Side-chain replacements in a nanobody directed at a nonstructural protein

The target was a nonstructural protein, or possibly one domain of it, with the sequence MIYFIYAIYDRISGTYTEPHLEYNDGCAQRWFESILNGSKFRHSDFDLIQLGEYNVNTGALVPLKQKEVIMVGADNG

The starting binder was a 124-residue nanobody, numbered sequentially along its chain: QVQLQESGGGLEQAGDSLRLSCAASGLTISDNEMGWFRQAPGKEREFVAYINADGDIVYYTNSVKGRFTISRDNAKNTVYLQMNSLKPEDTAVYYCARLYKGGPIDEPESYDYWGQGTQVTVSS

Here is the predicted structure of the unmutated complex.
Amino acid sequence: MIYFIYAIYDRISGTYTEPHLEYNDGCAQRWFESILNGSKFRHSDFDLIQLGEYNVNTGALVPLKQKEVIMVGADNG
Amino acid sequence: QVQLQESGGGLEQAGDSLRLSCAASGLTISDNEMGWFRQAPGKEREFVAYINADGDIVYYTNSVKGRFTISRDNAKNTVYLQMNSLKPEDTAVYYCARLYKGGPIDEPESYDYWGQGTQVTVSS
Repeated sequence: MIYFIYAIYDRISGTYTEPHLEYNDGCAQRWFESILNGSKFRHSDFDLIQLGEYNVNTGALVPLKQKEVIMVGADNG
Repeated sequence: QVQLQESGGGLEQAGDSLRLSCAASGLTISDNEMGWFRQAPGKEREFVAYINADGDIVYYTNSVKGRFTISRDNAKNTVYLQMNSLKPEDTAVYYCARLYKGGPIDEPESYDYWGQGTQVTVSS
């Protein structure tokens, strides 16, 4: 079974949150929106980034060659 | 003086590939976040692709994922858009742009320097 590795990137500070495993982009997007809704910060300063994959059967950790933005934070929420 | 010049547009058939170039002067590509946008007749300019300054983060609109690739060549101070598996829906003027402010990377209002555009036309 493969999990995907995500983090939230703060474009203002230039830093990432701790990595977070989710089954797919939809679950990651739900997590991302939950974190932003609890935050005092402007949502559009943040991006949901996919970093790589994790195989729970082998323990293999495979980073992406290029990180991919999955979703940009939205200010109307 | 910042100038961005797109090139490589043309008339293609569905399924073909095309590579667009964006040559920059007055700014250094490796110090900037860059994007590609496109505008079809009668429509608003829409986001296509983004690459960050380090080149290690990319973003694509869903309709081009898996078909288009943004890249750059720092030695030539040029950003590229490789467009594979072209569709008639990809017909548009394509613009490259430099991100100015920390705002949504997929909104045109976040970008302050724009090229003049290059026409891509895809026939069925």

The site comprised target strand residues Y16, D47, I49 and K67 through V72, helical S44, and loop residues R11, I12 and Q66. The nanobody's CDR2 loop lay along the strand, with backbone hydrogen bonds from G55 to target Q66, D56 to K67, and V58 to K67 and V69, while CDR3 met target S44, V69 and V72. All structures and effects on binding described here were computed, and none was measured in a laboratory.

The first step was I51->M + V58->N + D106->N. I51 had grazed target Q66, V58 had rested against it, and CDR3 residue D106 had brushed target V72. Predicted binding went down sharply, with no reliable pose. Asparagine suits extended strands less well than valine, which may have disturbed the backbone pairing.

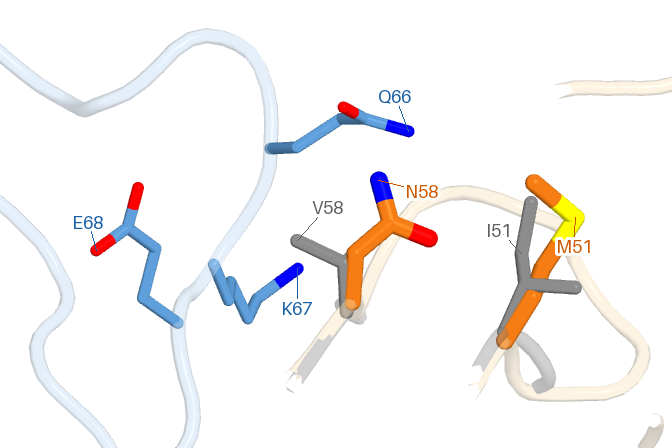
V58->N and I51->M laid onto the earlier pose near target Q66, K67 and E68, with old side chains gray, new ones orange and target residues blue. Throughout, dashed lines are the polar contacts of just the one model drawn; the text follows the consensus of the predictions, so the two can differ.

D56->E + Y59->D altered a salt bridge to target K67 and a ring lying on target V69 and V72. The predicted effect was strongly negative, and the complex could not be placed with confidence. Glutamate preserved the charge at 56, so a carboxylate facing two valines was the likelier problem.

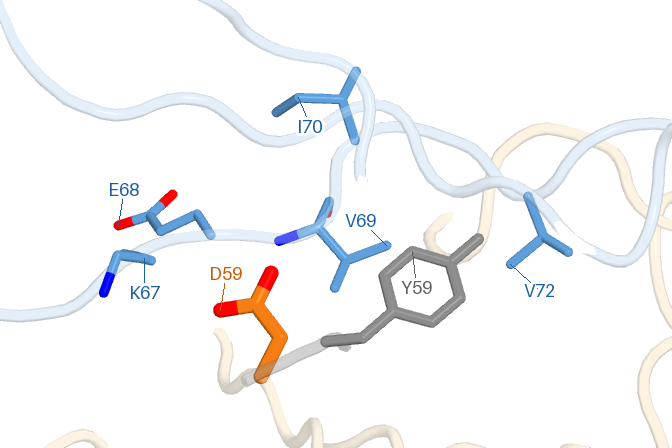
Y59->D with target K67, V69, I70 and V72.

G102->K + D106->N changed CDR3, where glycine had skimmed target R11, R42 and D45 and aspartate had skimmed V72. The pair was predicted to strengthen binding and became the running best. K102 lightly touched target R11 and I12, and N106 settled against V72, perhaps because a neutral amide is easier to bury than a carboxylate.

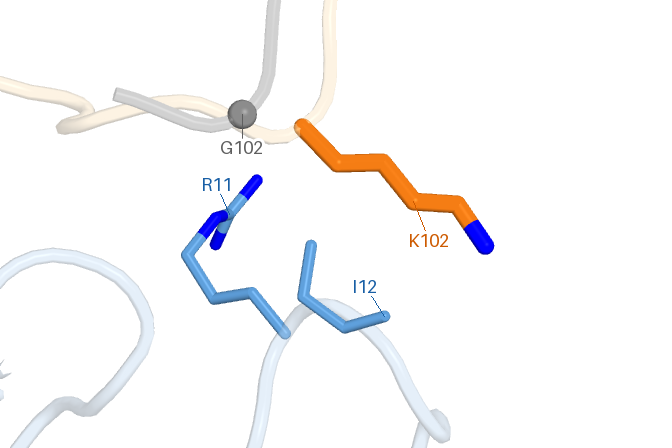
G102->K beside target R11 and I12.

In I51->V + I57->N + L99->I, I51 had no lasting target contact, I57 had leaned on target K67, and CDR3 residue L99 had grazed target R11. Computed binding fell steeply, leaving no dependable pose. Losing a β-branched, strand-favoring residue at 57 was one possible cause.

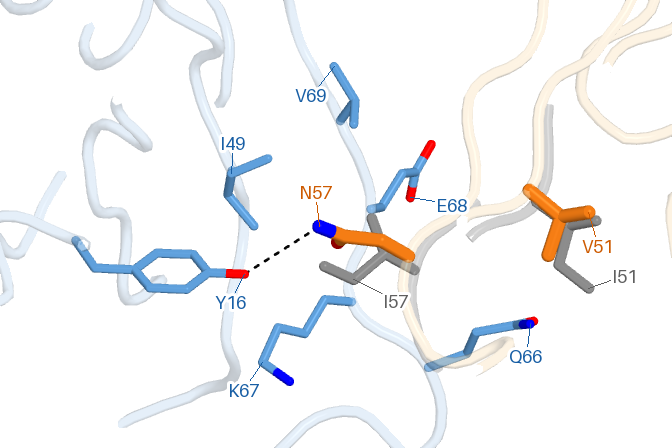
I57->N and I51->V near target Y16, I49, K67 and V69.

I57->F + Y59->L + P104->S replaced the residues resting on target K67, the V69/V72 patch and S44, respectively. This was predicted to weaken binding greatly, and no convincing complex emerged. Phenylalanine may have crowded position 57, or leucine may have covered the valines less well than a ring.

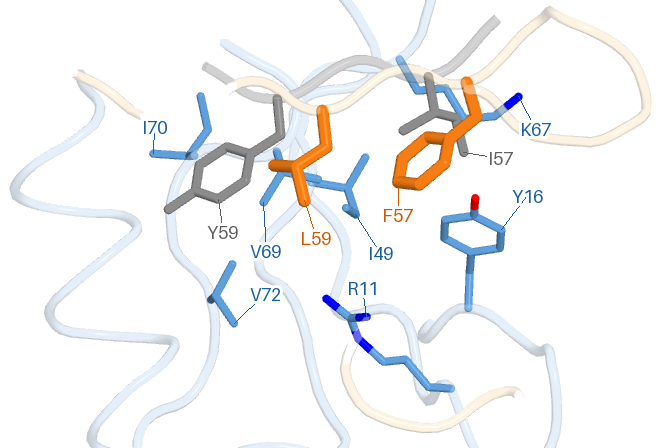
I57->F and Y59->L among target Y16, I49, K67, V69 and V72.

A53->K + I57->T + Y59->F combined a CDR2 position lacking steady contact with those on target K67 and the two valines. Computed binding went up, and all three were carried forward. K53 stayed clear of the target, while T57 and F59 kept their predecessors' partners, so the contacts did not explain the gain. Threonine retains β-branching, and phenylalanine sheds a hydroxyl beside a nonpolar surface; either could have helped.

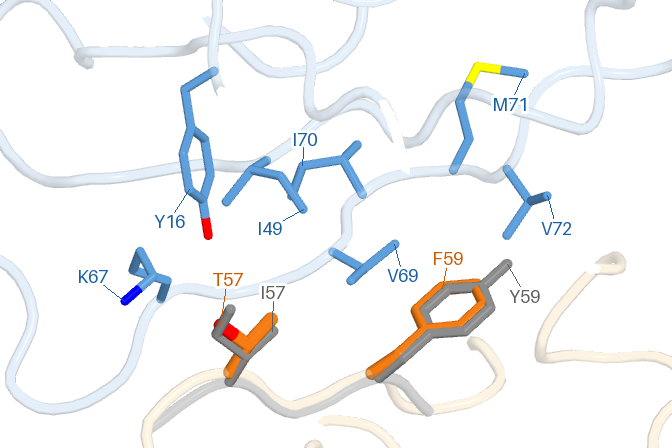
Y59->F and I57->T with target K67, V69, I70 and V72.

Next came L99->G + P104->I, at residues that had brushed target R11 and pressed on S44. The predicted effect was negative. I104 reached target V72 as well as S44, but G99 lost touch with the target. Glycine may have loosened CDR3 enough to outweigh the added packing.

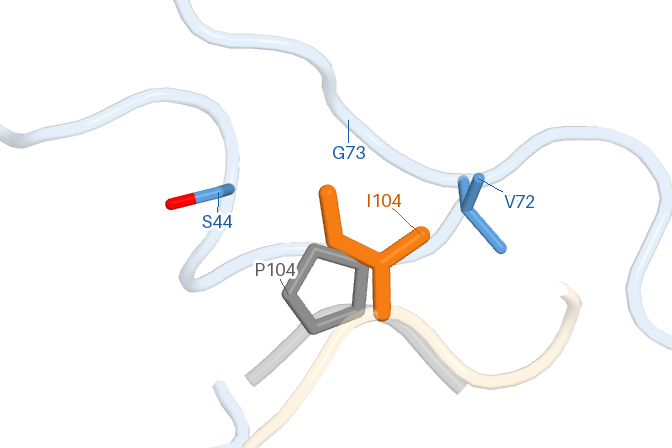
P104->I beside target S44, V72 and G73.

Y50->Q + V58->Y removed a CDR2 ring at the fringe of target R11 and the strand-pairing valine against Q66. Predicted binding dropped heavily, and the pose became uncertain. Tyrosine may have been too large at 58, though the loss of Y50 could also have unsettled the nanobody.

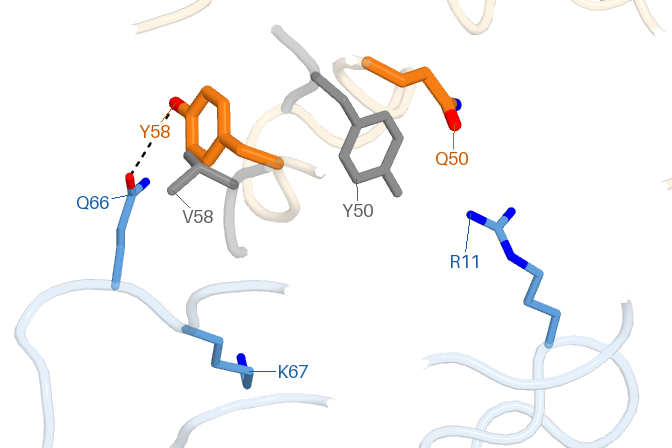
V58->Y and Y50->Q near target R11, Q66 and K67.

D56->L + P104->I involved the salt bridge to target K67 and the contact with S44. The pair was predicted to weaken binding severely. L56 kept the backbone hydrogen bond and I104 still met S44, but leucine could not pair with the lysine's charge, which probably accounted for much of the loss.

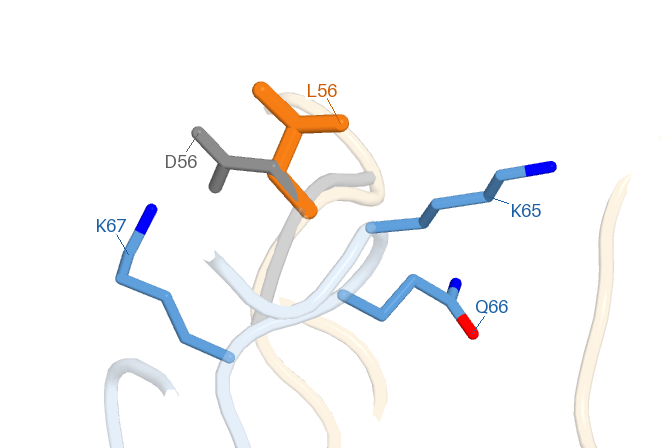
D56->L with target K65, Q66 and K67.

T57->I + F59->Y + K102->L restored the original residues on target K67 and the valines and replaced the lysine near R11 and I12. Computed binding went far down. The CDR2 partners were unchanged and L102 packed against target I12, so the contacts offered little explanation. Subtler advantages of T57, F59 or K102 may have been lost.

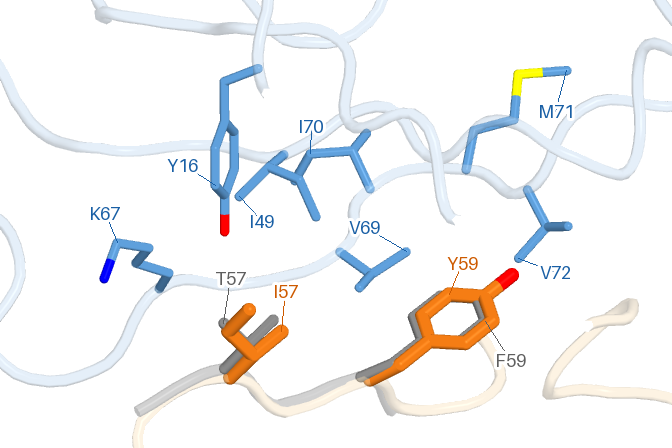
F59->Y and T57->I with target K67, V69, I70 and V72.

T57->D + F59->I + I105->L changed the same CDR2 pair plus a CDR3 isoleucine lying against target R11, V69 and V72. The predicted effect was a large loss, without a trustworthy pose. Aspartate is a poor strand former, and both residues covering the valines had changed shape at once.

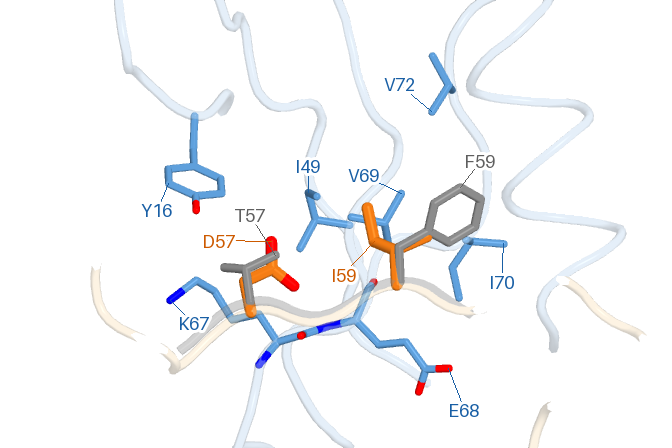
F59->I and T57->D laid onto the earlier pose near target K67, V69 and V72.

With D56->F + V58->S + L99->Y, the residues concerned had bonded to target K67, paired with the strand beside Q66, and grazed R11. Predicted binding weakened drastically, and no pose was well supported. Removing both the charge and a strand-favoring valine probably undermined CDR2.

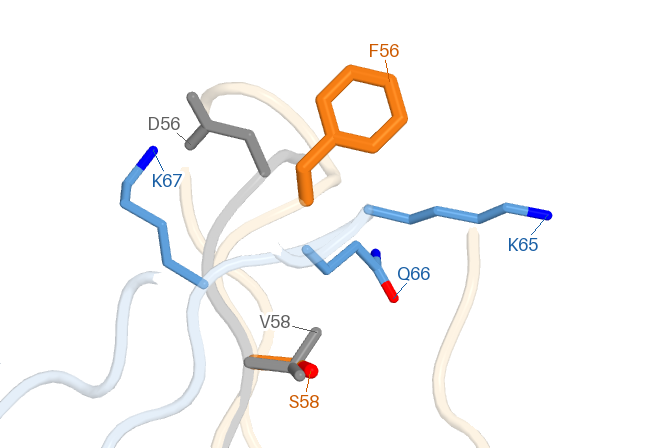
V58->S and D56->F laid onto the earlier pose beside target K65, Q66 and K67.

K101->P + P104->I exchanged a CDR3 lysine without steady contact and the proline on target S44. Computed binding was essentially unchanged, and the running best stood. P101 remained off the target and I104 met S44. Isoleucine thus seemed tolerated, which pointed to L99->G and D56->L as the sources of its earlier poor showings.

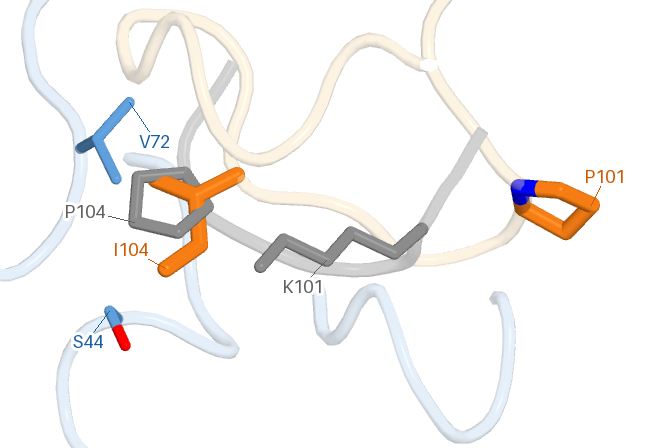
P104->I and K101->P with target S44 and V72.

P104->I + I105->P + S110->E swapped the CDR3 residues on target S44 and on R11, V69 and V72, and altered a serine away from the interface. The predicted effect was positive, making this the running best. I104 covered S44 and V72, P105 kept R11 and V72, and E110 made no steady contact. The gain came despite losing the contact from 105 to V69 and a salt bridge from binder E33 to target R11. The shifted proline may have held I104 toward V72.

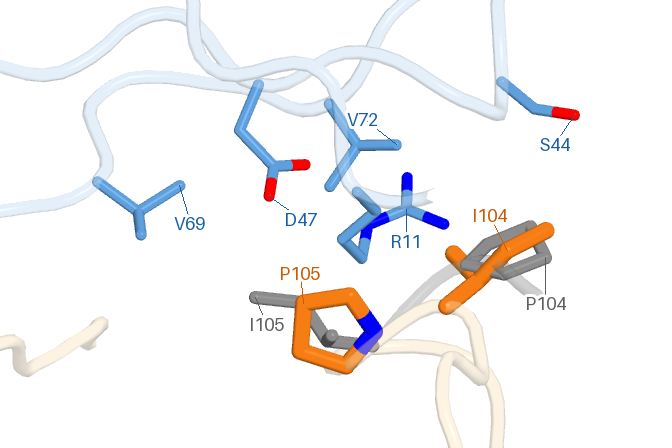
I105->P and P104->I with target R11, S44, V69 and V72.

T57->W + F59->R + I104->R replaced the residues against target K67, V69/V72 and S44/V72. Computed binding collapsed, and the nanobody had no credible placement. Two charged side chains around nonpolar V72, together with a bulky indole at 57, were probably a poor match.

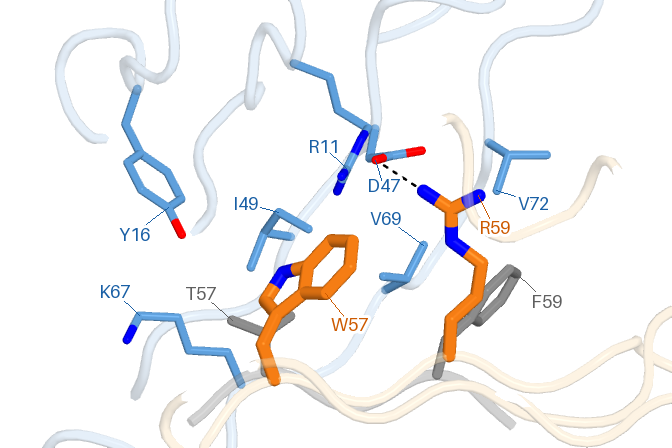
T57->W and F59->R near target Y16, I49, K67, V69 and V72.

D56->T + F59->W + G103->H addressed the bridge to target K67, the ring on the valines, and a CDR3 glycine grazing R11. These were predicted to weaken binding substantially. T56 retained the backbone bond but traded the salt bridge for a hydrogen bond. W59 stayed on the valines, and H103 brushed target R11, R42, S44, D45 and V72. Both I104 and P105 lost their hold on V72, suggesting that the added bulk displaced CDR3.

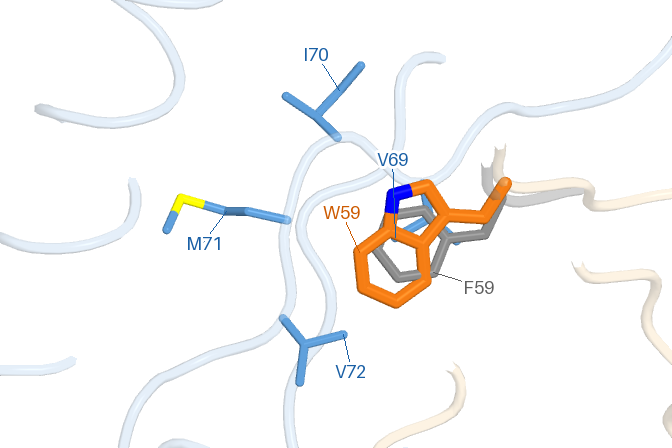
F59->W with target V69, I70, M71 and V72.

G55->Y + T57->R + V58->T modified the CDR2 stretch running along target Q66, K67 and V69. The predicted effect was sharply negative, with no secure pose. Tyrosine may not have adopted the glycine's backbone shape, and arginine could have been repelled by K67.

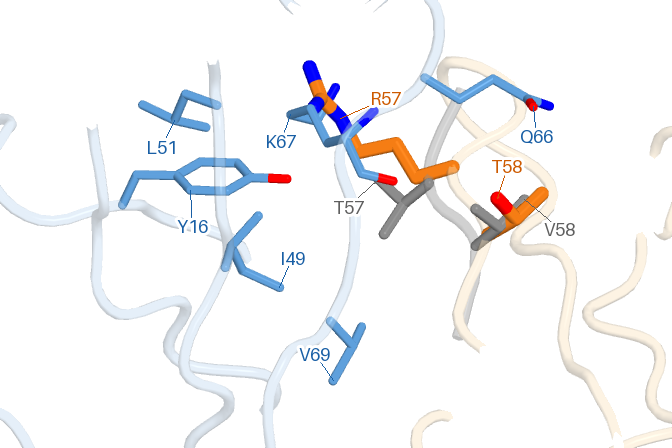
T57->R and V58->T laid onto the earlier pose near target Q66, K67 and V69.

K53->A + T57->I + K102->G restored starting residues at a noncontacting position, the position on target K67, and a lysine by then hydrogen-bonded to the backbone of target I12. Computed binding went down. A53 made no steady contact, I57 still rested on K67, and G102 formed a backbone hydrogen bond to target R11. The lost bond to I12 may have mattered, though no replacement was isolated.

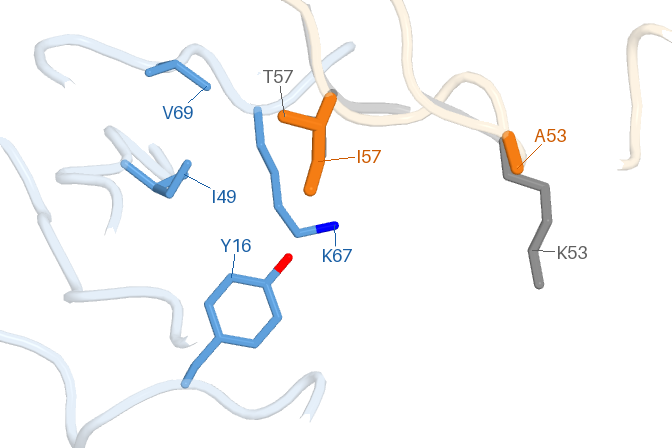
T57->I and K53->A with target Y16, I49, K67 and V69.

The best design overall carried A53->K + I57->T + Y59->F + G102->K + P104->I + I105->P + D106->N + S110->E. It had a confidently modelled interface and was predicted to bind far better than the start. Its sequence was QVQLQESGGGLEQAGDSLRLSCAASGLTISDNEMGWFRQAPGKEREFVAYINKDGDTVFYTNSVKGRFTISRDNAKNTVYLQMNSLKPEDTAVYYCARLYKKGIPNEPEEYDYWGQGTQVTVSS

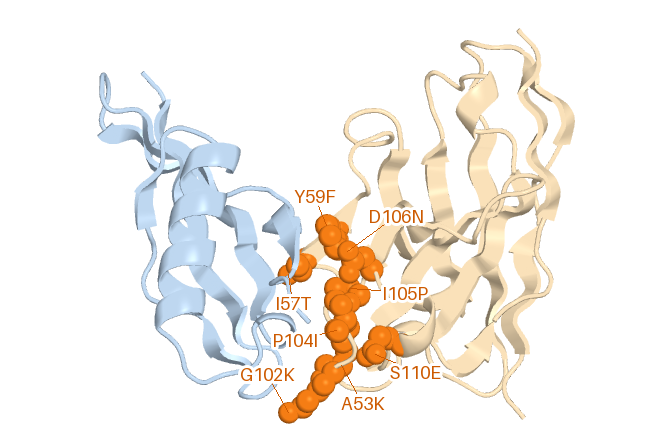
The final complex, with the target pale blue, the binder pale orange and the changed side chains as orange spheres.

The predictions favored a CDR2 paired backbone to backbone with target Q66 through V69, with glycine at binder position 55, aspartate at 56 to meet target K67, compact β-branched threonine at 57, valine at 58, and phenylalanine at 59 over target V69 and V72. In CDR3 they favored lysine at 102 reaching the backbone of target I12, isoleucine at 104 and proline at 105 around V72, and neutral asparagine at 106. They disfavored variants that removed the charge at 56, put bulky or charged residues at 57, replaced V58, lost the ring at 59, or placed charge or excess bulk near target V72. Because replacements were always combined, these preferences remained inferences about individual positions.